Scientist: The target is a ribonuclease P protein component from a Parachlamydiaceae bacterium: MIFSFPKAVRLRSRRDYKRMAKHFSRHEGNFLIIDEKISRLPEIRLGITVTKRFGDAHHRNRLKRIVREAFRLCYADLRKGIDINVRPLVKARLATVLEIQSELKKFFGS
The starting design is an 86-residue minibinder: EKELIYEKEADDNDEANNVFEDIIEEAKKNASEEDKAFLEEVLDIFERYIFFLENEALIFEIEAGGKEYIIVVSFSDGIYTIEVYQ

This is the structural model for those sequences.
Amino acid sequence: MIFSFPKAVRLRSRRDYKRMAKHFSRHEGNFLIIDEKISRLPEIRLGITVTKRFGDAHHRNRLKRIVREAFRLCYADLRKGIDINVRPLVKARLATVLEIQSELKKFFGS
Amino acid sequence: EKELIYEKEADDNDEANNVFEDIIEEAKKNASEEDKAFLEEVLDIFERYIFFLENEALIFEIEAGGKEYIIVVSFSDGIYTIEVYQ
Repeated sequence: MIFSFPKAVRLRSRRDYKRMAKHFSRHEGNFLIIDEKISRLPEIRLGITVTKRFGDAHHRNRLKRIVREAFRLCYADLRKGIDINVRPLVKARLATVLEIQSELKKFFGS
Repeated sequence: EKELIYEKEADDNDEANNVFEDIIEEAKKNASEEDKAFLEEVLDIFERYIFFLENEALIFEIEAGGKEYIIVVSFSDGIYTIEVYQ
């Protein structure tokens, strides 16, 4: 045995799935769904998840780029001590950096 | 006893999400509307958790369309591994 996982989380019942969902705070806007988790670090860290349901590679890459830019531009104004994962709604295909920035400030402005 | 019927590695969470979604869509093909709704809930939990997964495994035990699936998702050294047992 060369490698083993230190722990495994097993999900069997609907209760298990509901319990798992409670580990995150979810924010739903016009463009984004954002899951938030408390972090020990004195910063806010950005993850972006964009699947093929959103669109082709061109649309997915554009979305990632504008979210990263919006996040960078308003970073100082955002609440710290959390990790966030950003997922786009279909409307985000046409979103501008400013519109994304506005939603980030709406949910995490300090 | 379940046998490994599918295995795929993914280099990032987007690819891992696409693999998991394909597995869920396959499971939905013969599933009831109630089971389809449950499978969407499973997919949503995976999509929430995948970004935060680190040095652990998630084991999804699913019954849909009269079939049992065990989906094991793990992340180590920057690589996601997704295994399906049936």
Where do they meet?

Colleague: The binder's first helix lies by the target's Lys52 and Arg53. Its second runs past the target's Tyr17, Met20 and Phe24 and the sheet bearing Arg26, Asp35 and Arg87, and its second strand pairs with target residues Lys7 to Leu11. All structures and outcomes here are computed, with no experimental confirmation. Each trial is compared with the parent, the best design so far.

Scientist: Do F38A and I62T leave the predicted affinity intact?

Colleague: No, predicted affinity actually increases, and both are kept. In the binder's second helix, Ala38 gives up the packing of Phe38 against the target's Arg14 and Tyr17. In the second strand, Thr62 loses a faint contact with that tyrosine. Binder Ala57 gains packing on target Ala8, but the contacts don't really explain the improvement.

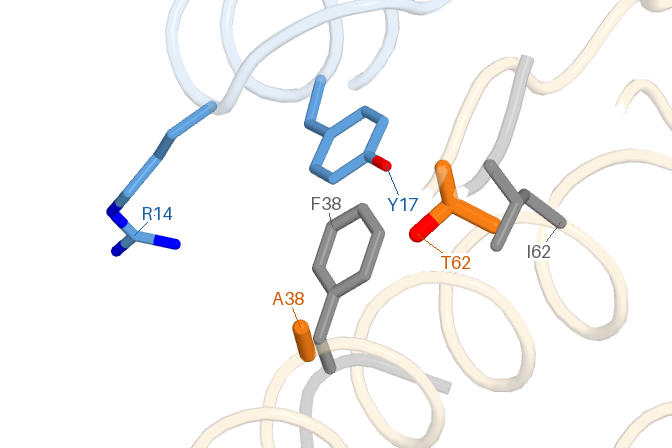
F38A and I62T beside target Arg14 and Tyr17, with old side chains gray, new ones orange and target residues blue. In every panel, a dashed line is a polar contact in that particular model; the text counts only contacts that most of the models share.

Scientist: Give a verdict on Y49M with E61D: tighter, looser, or the same?

Colleague: Tighter, by prediction, so both carry forward. In the second helix, Met49 still packs on the target's Met20 and Phe24, though the tyrosine's hydrogen bonds to the target backbone disappear. Asp61 keeps its strand pairing with target Leu11 and forms salt bridges to Arg10 and Arg12. The shorter acid may sit better between those arginines, but neither replacement is tested alone.

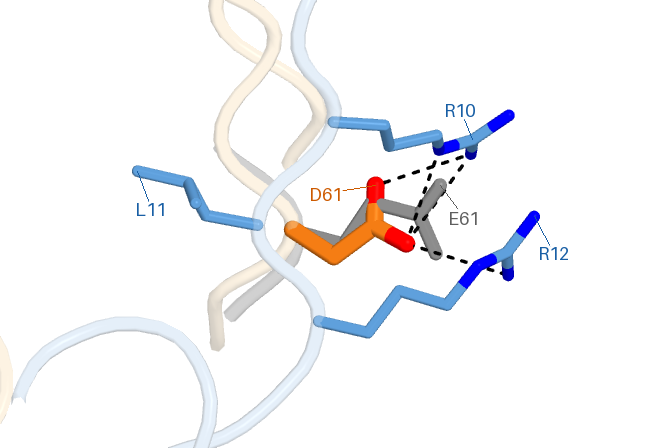
E61D with target Arg10, Leu11 and Arg12.

Scientist: Rate E47D with A57L as a modification.

Colleague: Most likely harmful to modelled binding, so the parent stays. In the second helix, Asp47 trades a backbone hydrogen bond to target Arg87 for a salt bridge. Leu57 makes the same strand contacts as alanine, while binder Glu41 and Glu56 stop packing on the target's Tyr17 and Lys7. An added salt bridge evidently doesn't guarantee a gain.

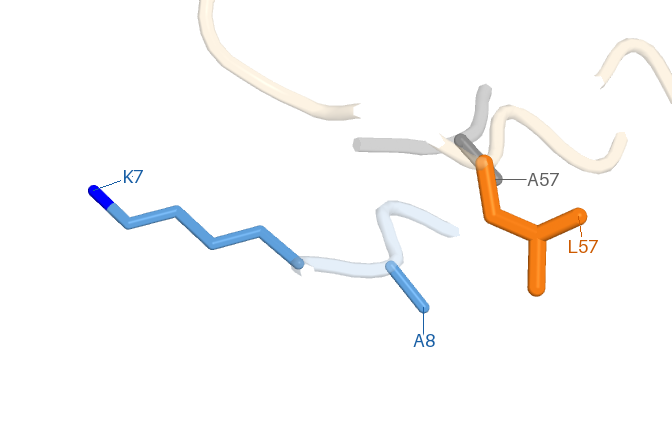
A57L with target Lys7 and Ala8.

Scientist: Does predicted affinity hold with A27L, A38F and E47L?

Colleague: Predicted affinity rises greatly, and this becomes the parent. Leu27, in the first helix, has no stable target contact. The restored Phe38 again packs on the target's Arg14 and Tyr17. Leu47 packs on target Thr49 as well as Arg87, whose long side chain offers a nonpolar surface below its charge. Binder Glu25 also gains a salt bridge to target Arg53, though Asn13 and Asp14 lose hydrogen bonds. The added hydrophobic packing may be responsible, but the credit can't be divided.

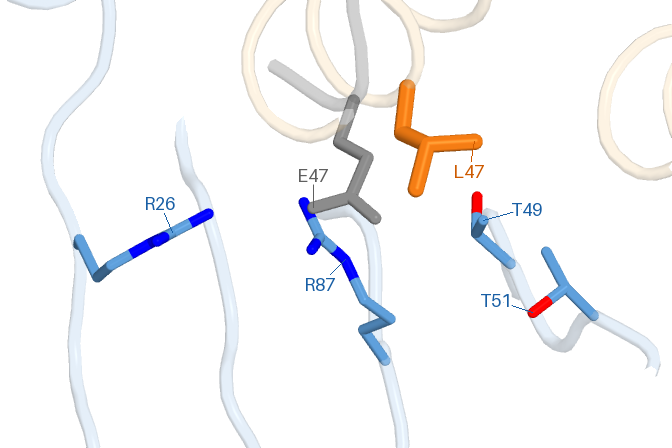
E47L with target Arg26, Thr49, Thr51 and Arg87.

Scientist: What is the verdict on N17A, I45F and F51G?

Colleague: Predicted binding is looser, so they are dropped. Binder position 17, in the first helix, only grazes the target either way. In the second helix, Phe45 reaches target Leu11 but loses the isoleucine's contact with Ala21. Gly51 removes a ring that lay on the target's Gly47, Ile84 and Asn85. Uncovering that patch plausibly costs something, and glycine also tends to destabilize helices.

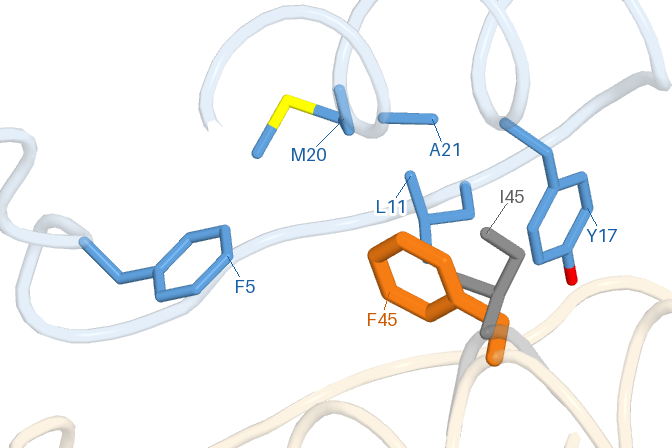
I45F with target Phe5, Leu11, Tyr17, Met20 and Ala21.

Scientist: How do R48S and I70T rate?

Colleague: Harmful, the prediction says, and neither is kept. Arg48, in the binder's second helix, forms a salt bridge with target Asp35, hydrogen-bonds to the Ala21 backbone and packs on Phe24 and Arg26. Serine retains only the Phe24 contact and a hydrogen bond to Asp35. Thr70, in the third strand, picks up target Phe3. Losing the arginine's reach seems the likelier cause.

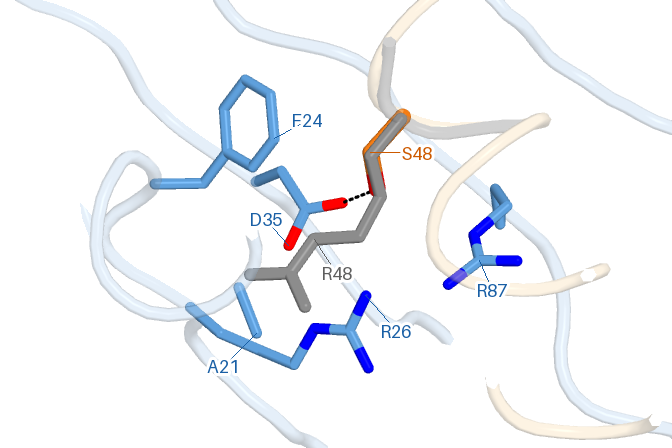
R48S with target Ala21, Phe24, Arg26, Asp35 and Arg87.

Scientist: Do F38Q and I45V leave affinity intact in the model?

Colleague: No, modelled affinity drops, and the parent stands. Gln38 only brushes the target's Arg14 and Tyr17, where the phenylalanine packed. Val45, one carbon smaller than isoleucine, keeps target Tyr17 but loses Met20 and Ala21. Both thin the nonpolar cover on this target helix, which may explain the decline.

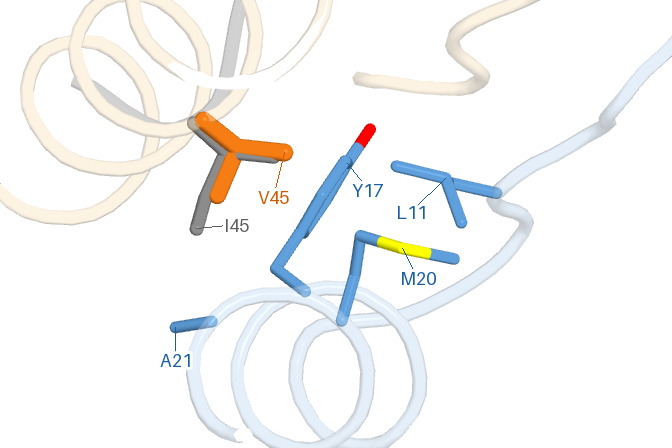
I45V with target Leu11, Tyr17, Met20 and Ala21.

Scientist: Tighter, looser, or the same with F52H?

Colleague: About the same, as predicted, so Phe52 stays. From the end of the binder's second helix, it touches the target's Phe24, Asp35, Glu36, Lys37, Asp83 and Asn85. Histidine keeps Phe24, Lys37 and Asp83. This patch is largely polar, so a smaller, more polar ring may serve equally well.

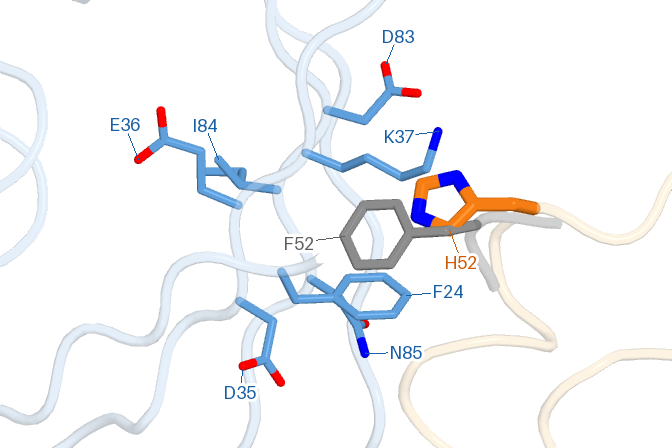
F52H with target Phe24, Asp35, Glu36, Lys37, Asp83, Ile84 and Asn85.

Scientist: Rate N18D, F38Y and R48S together.

Colleague: Very harmful to predicted binding, and the set is discarded. Asp18, in the first helix, contacts target Lys52 as asparagine did, and Tyr38 packs on target Arg14 and Tyr17 as phenylalanine did. Ser48 hydrogen-bonds to the target's Arg26 and Asp35 but again lacks the salt bridge and the bond to Ala21. That is the clearest loss, though it may not account for so large a fall.

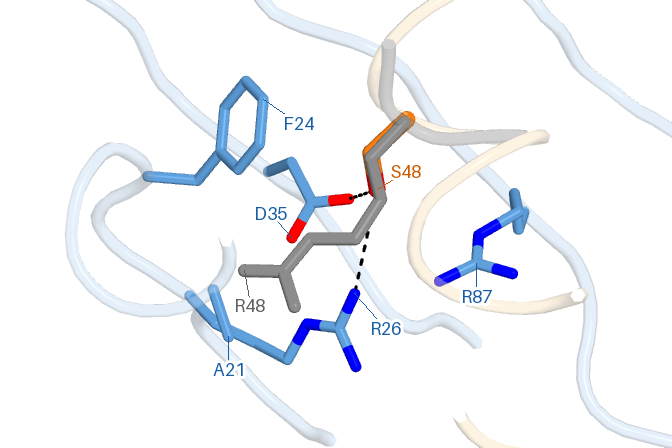
R48S with target Ala21, Phe24, Arg26, Asp35 and Arg87.

Scientist: Does N18D by itself leave predicted affinity intact?

Colleague: It actually raises predicted affinity, giving a new parent. The packing on target Lys52 and the hydrogen bond to its backbone are unchanged, so the contacts offer no explanation. A negative charge near that lysine may simply be favorable. The preceding loss therefore points to F38Y, R48S or the combination.

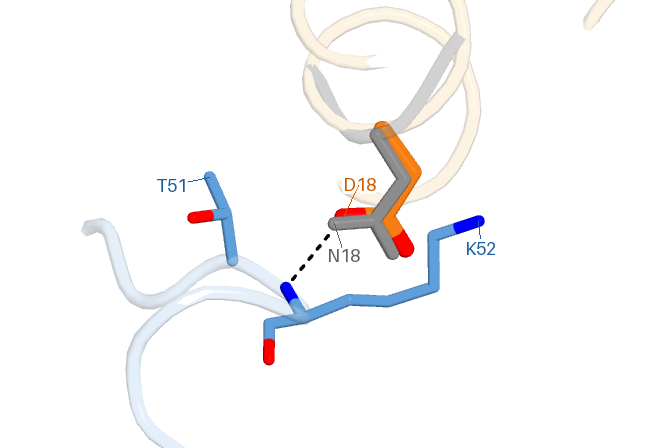
N18D with target Thr51 and Lys52.

Scientist: Your verdict on E41D with V42I?

Colleague: Much looser in the prediction, so neither is retained. Both are in the second helix. Asp41 gains a salt bridge to target Arg14 and packs on Tyr17, which glutamate hardly touched. But Ile42 loses the valine's contact with Tyr17, binder Phe38 comes off that ring too, and binder Asp35 loses its bridge to Arg14. The pair seems to disturb a close fit around the tyrosine.

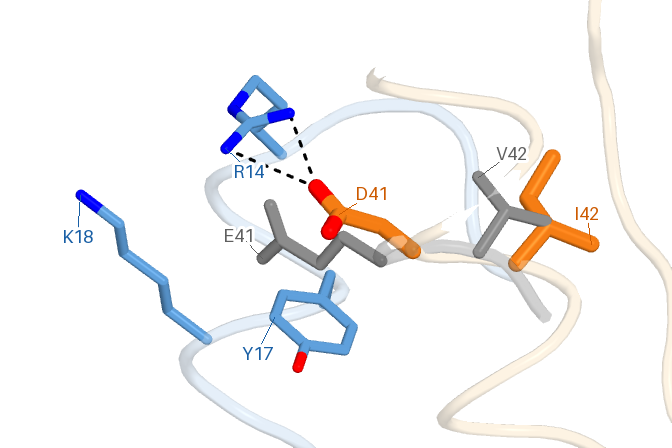
E41D and V42I with target Arg14, Tyr17 and Lys18.

Scientist: How would you rate D44I?

Colleague: Severely harmful to computed binding, and it is rejected. Asp44, in the binder's second helix, forms salt bridges with both Arg26 and Arg87 of the target. Isoleucine makes neither and only just reaches Arg87. Since this is a lone replacement, it is good evidence that these neighboring positive charges want an acidic partner.

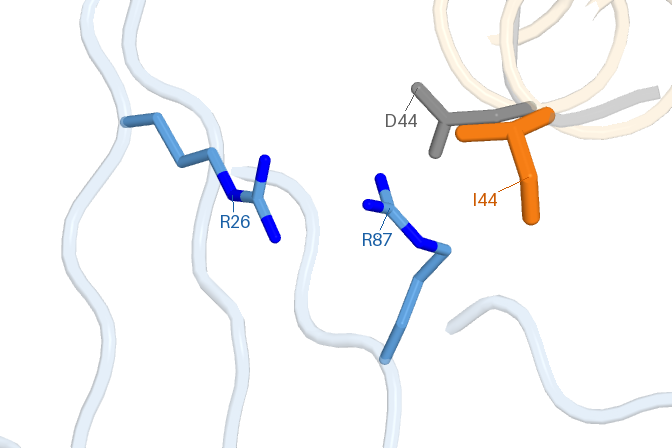
D44I with target Arg26 and Arg87.

Scientist: Does modelled affinity survive F38Y, A57P and Y80F?

Colleague: No, modelled affinity falls steeply, and the parent remains. Tyr38 keeps the packing on target Arg14 and Tyr17, and position 80, in the fourth strand, stays off the interface. Pro57 has no amide hydrogen to donate. It still pairs with target Val9, but both it and binder Glu56 lose their backbone bonds to Lys7. A frayed strand pairing is a plausible cause, although Tyr38 has now featured in two large losses.

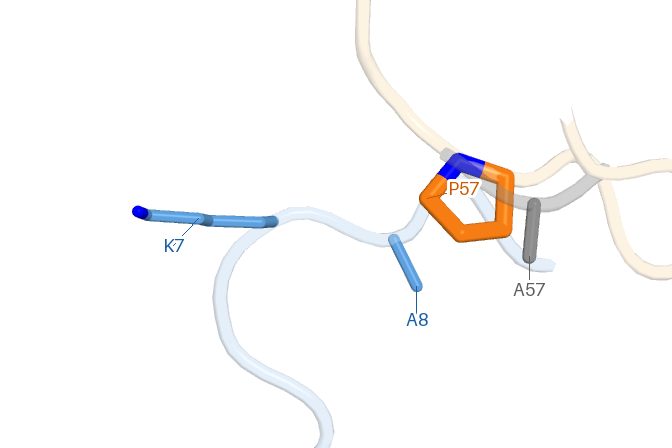
A57P with target Lys7 and Ala8.

Scientist: Give a verdict on R48E with I70D.

Colleague: Far looser, by prediction, and both are set aside. Glu48 forms a salt bridge with target Arg26, where arginine faced a like charge, but now meets a like charge in target Asp35 and loses the bond to Ala21. Asp70 gains a bridge to target Arg10, though aspartate generally suits a strand poorly. Either replacement could be responsible, and the new bridges don't compensate.

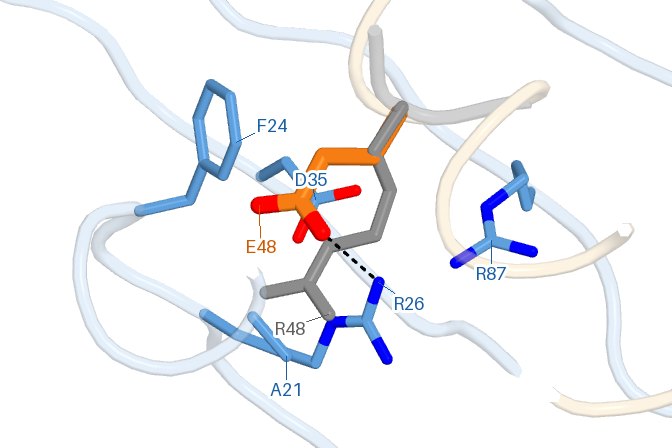
R48E with target Ala21, Phe24, Arg26, Asp35 and Arg87.

Scientist: Rate D44E, R48S and E54D.

Colleague: Strongly harmful, the model predicts, so the parent is unchanged. Glu44 keeps the charge yet bridges only to target Arg87, losing Arg26, which suggests that length matters too. Ser48 again forfeits the salt bridge to target Asp35. Binder position 54, in a loop, has no lasting target contact either way.

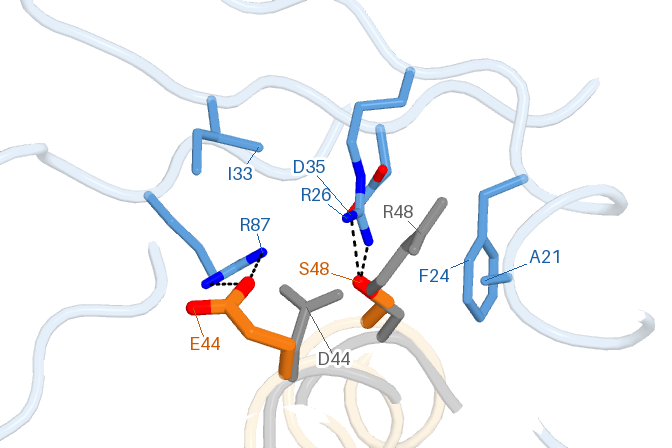
R48S and D44E with target Ala21, Phe24, Arg26, Ile33, Asp35 and Arg87.

Scientist: Does N55D leave predicted affinity intact?

Colleague: No, predicted affinity drops, so Asn55 stays. From the loop before the binder's second strand, it hydrogen-bonds to the backbone of target Pro6 and packs on Val9. Aspartate keeps Val9 and touches Lys7, but cannot donate a hydrogen bond to the proline's carbonyl. That probably matters more than having an acid near the lysine.

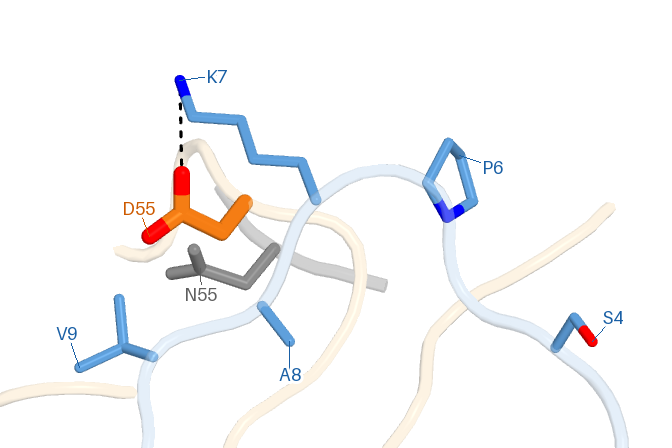
N55D with target Ser4, Pro6, Lys7, Ala8 and Val9.

Scientist: Which design is best overall?

Colleague: The one carrying N18D, A27L, E47L, Y49M, E61D and I62T, with Phe38 restored. It is predicted to bind far better than the start, with a confidently modelled interface: EKELIYEKEADDNDEANDVFEDIIEELKKNASEEDKAFLEEVLDIFLRMIFFLENEALIFDTEAGGKEYIIVVSFSDGIYTIEVYQ

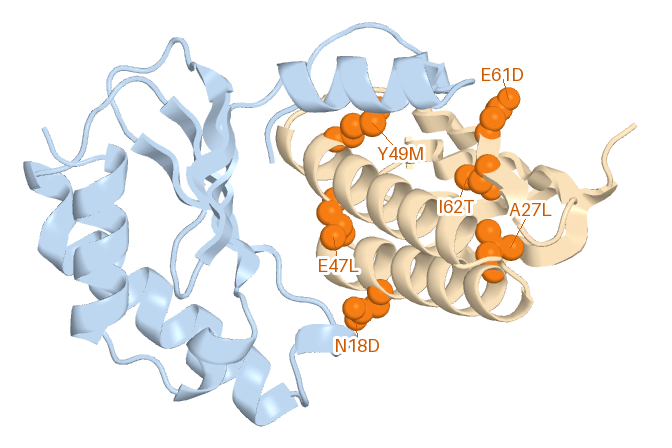
The final complex, with the target pale blue, the binder pale orange and side chains that differ from the start as orange spheres.

Scientist: So what does this target want from a binder?

Colleague: The predictions favor acids placed precisely against its basic residues: binder Asp44 between target Arg26 and Arg87, Asp18 by Lys52, and Asp61 by Arg10. They also favor a hydrogen-bond donor at binder position 55 and an unbroken strand pairing through positions 56 to 61.

On evidence from combined replacements, they favor binder Arg48 reaching target Asp35, and nonpolar side chains along the second helix. Binder Phe38, Val42, Ile45 and Met49 cover the target's Tyr17 and Met20, while Leu47 and Phe51 lie on its sheet. Position 38 is less certain, since alanine also appears in an improved design, and position 52 accepts either phenylalanine or histidine.

The predictions argue against isoleucine at binder position 44 and aspartate at 55. More tentatively, they disfavor serine or glutamate at 48, glycine at 51, proline at 57, and gaining a salt bridge at the expense of existing packing or backbone bonds.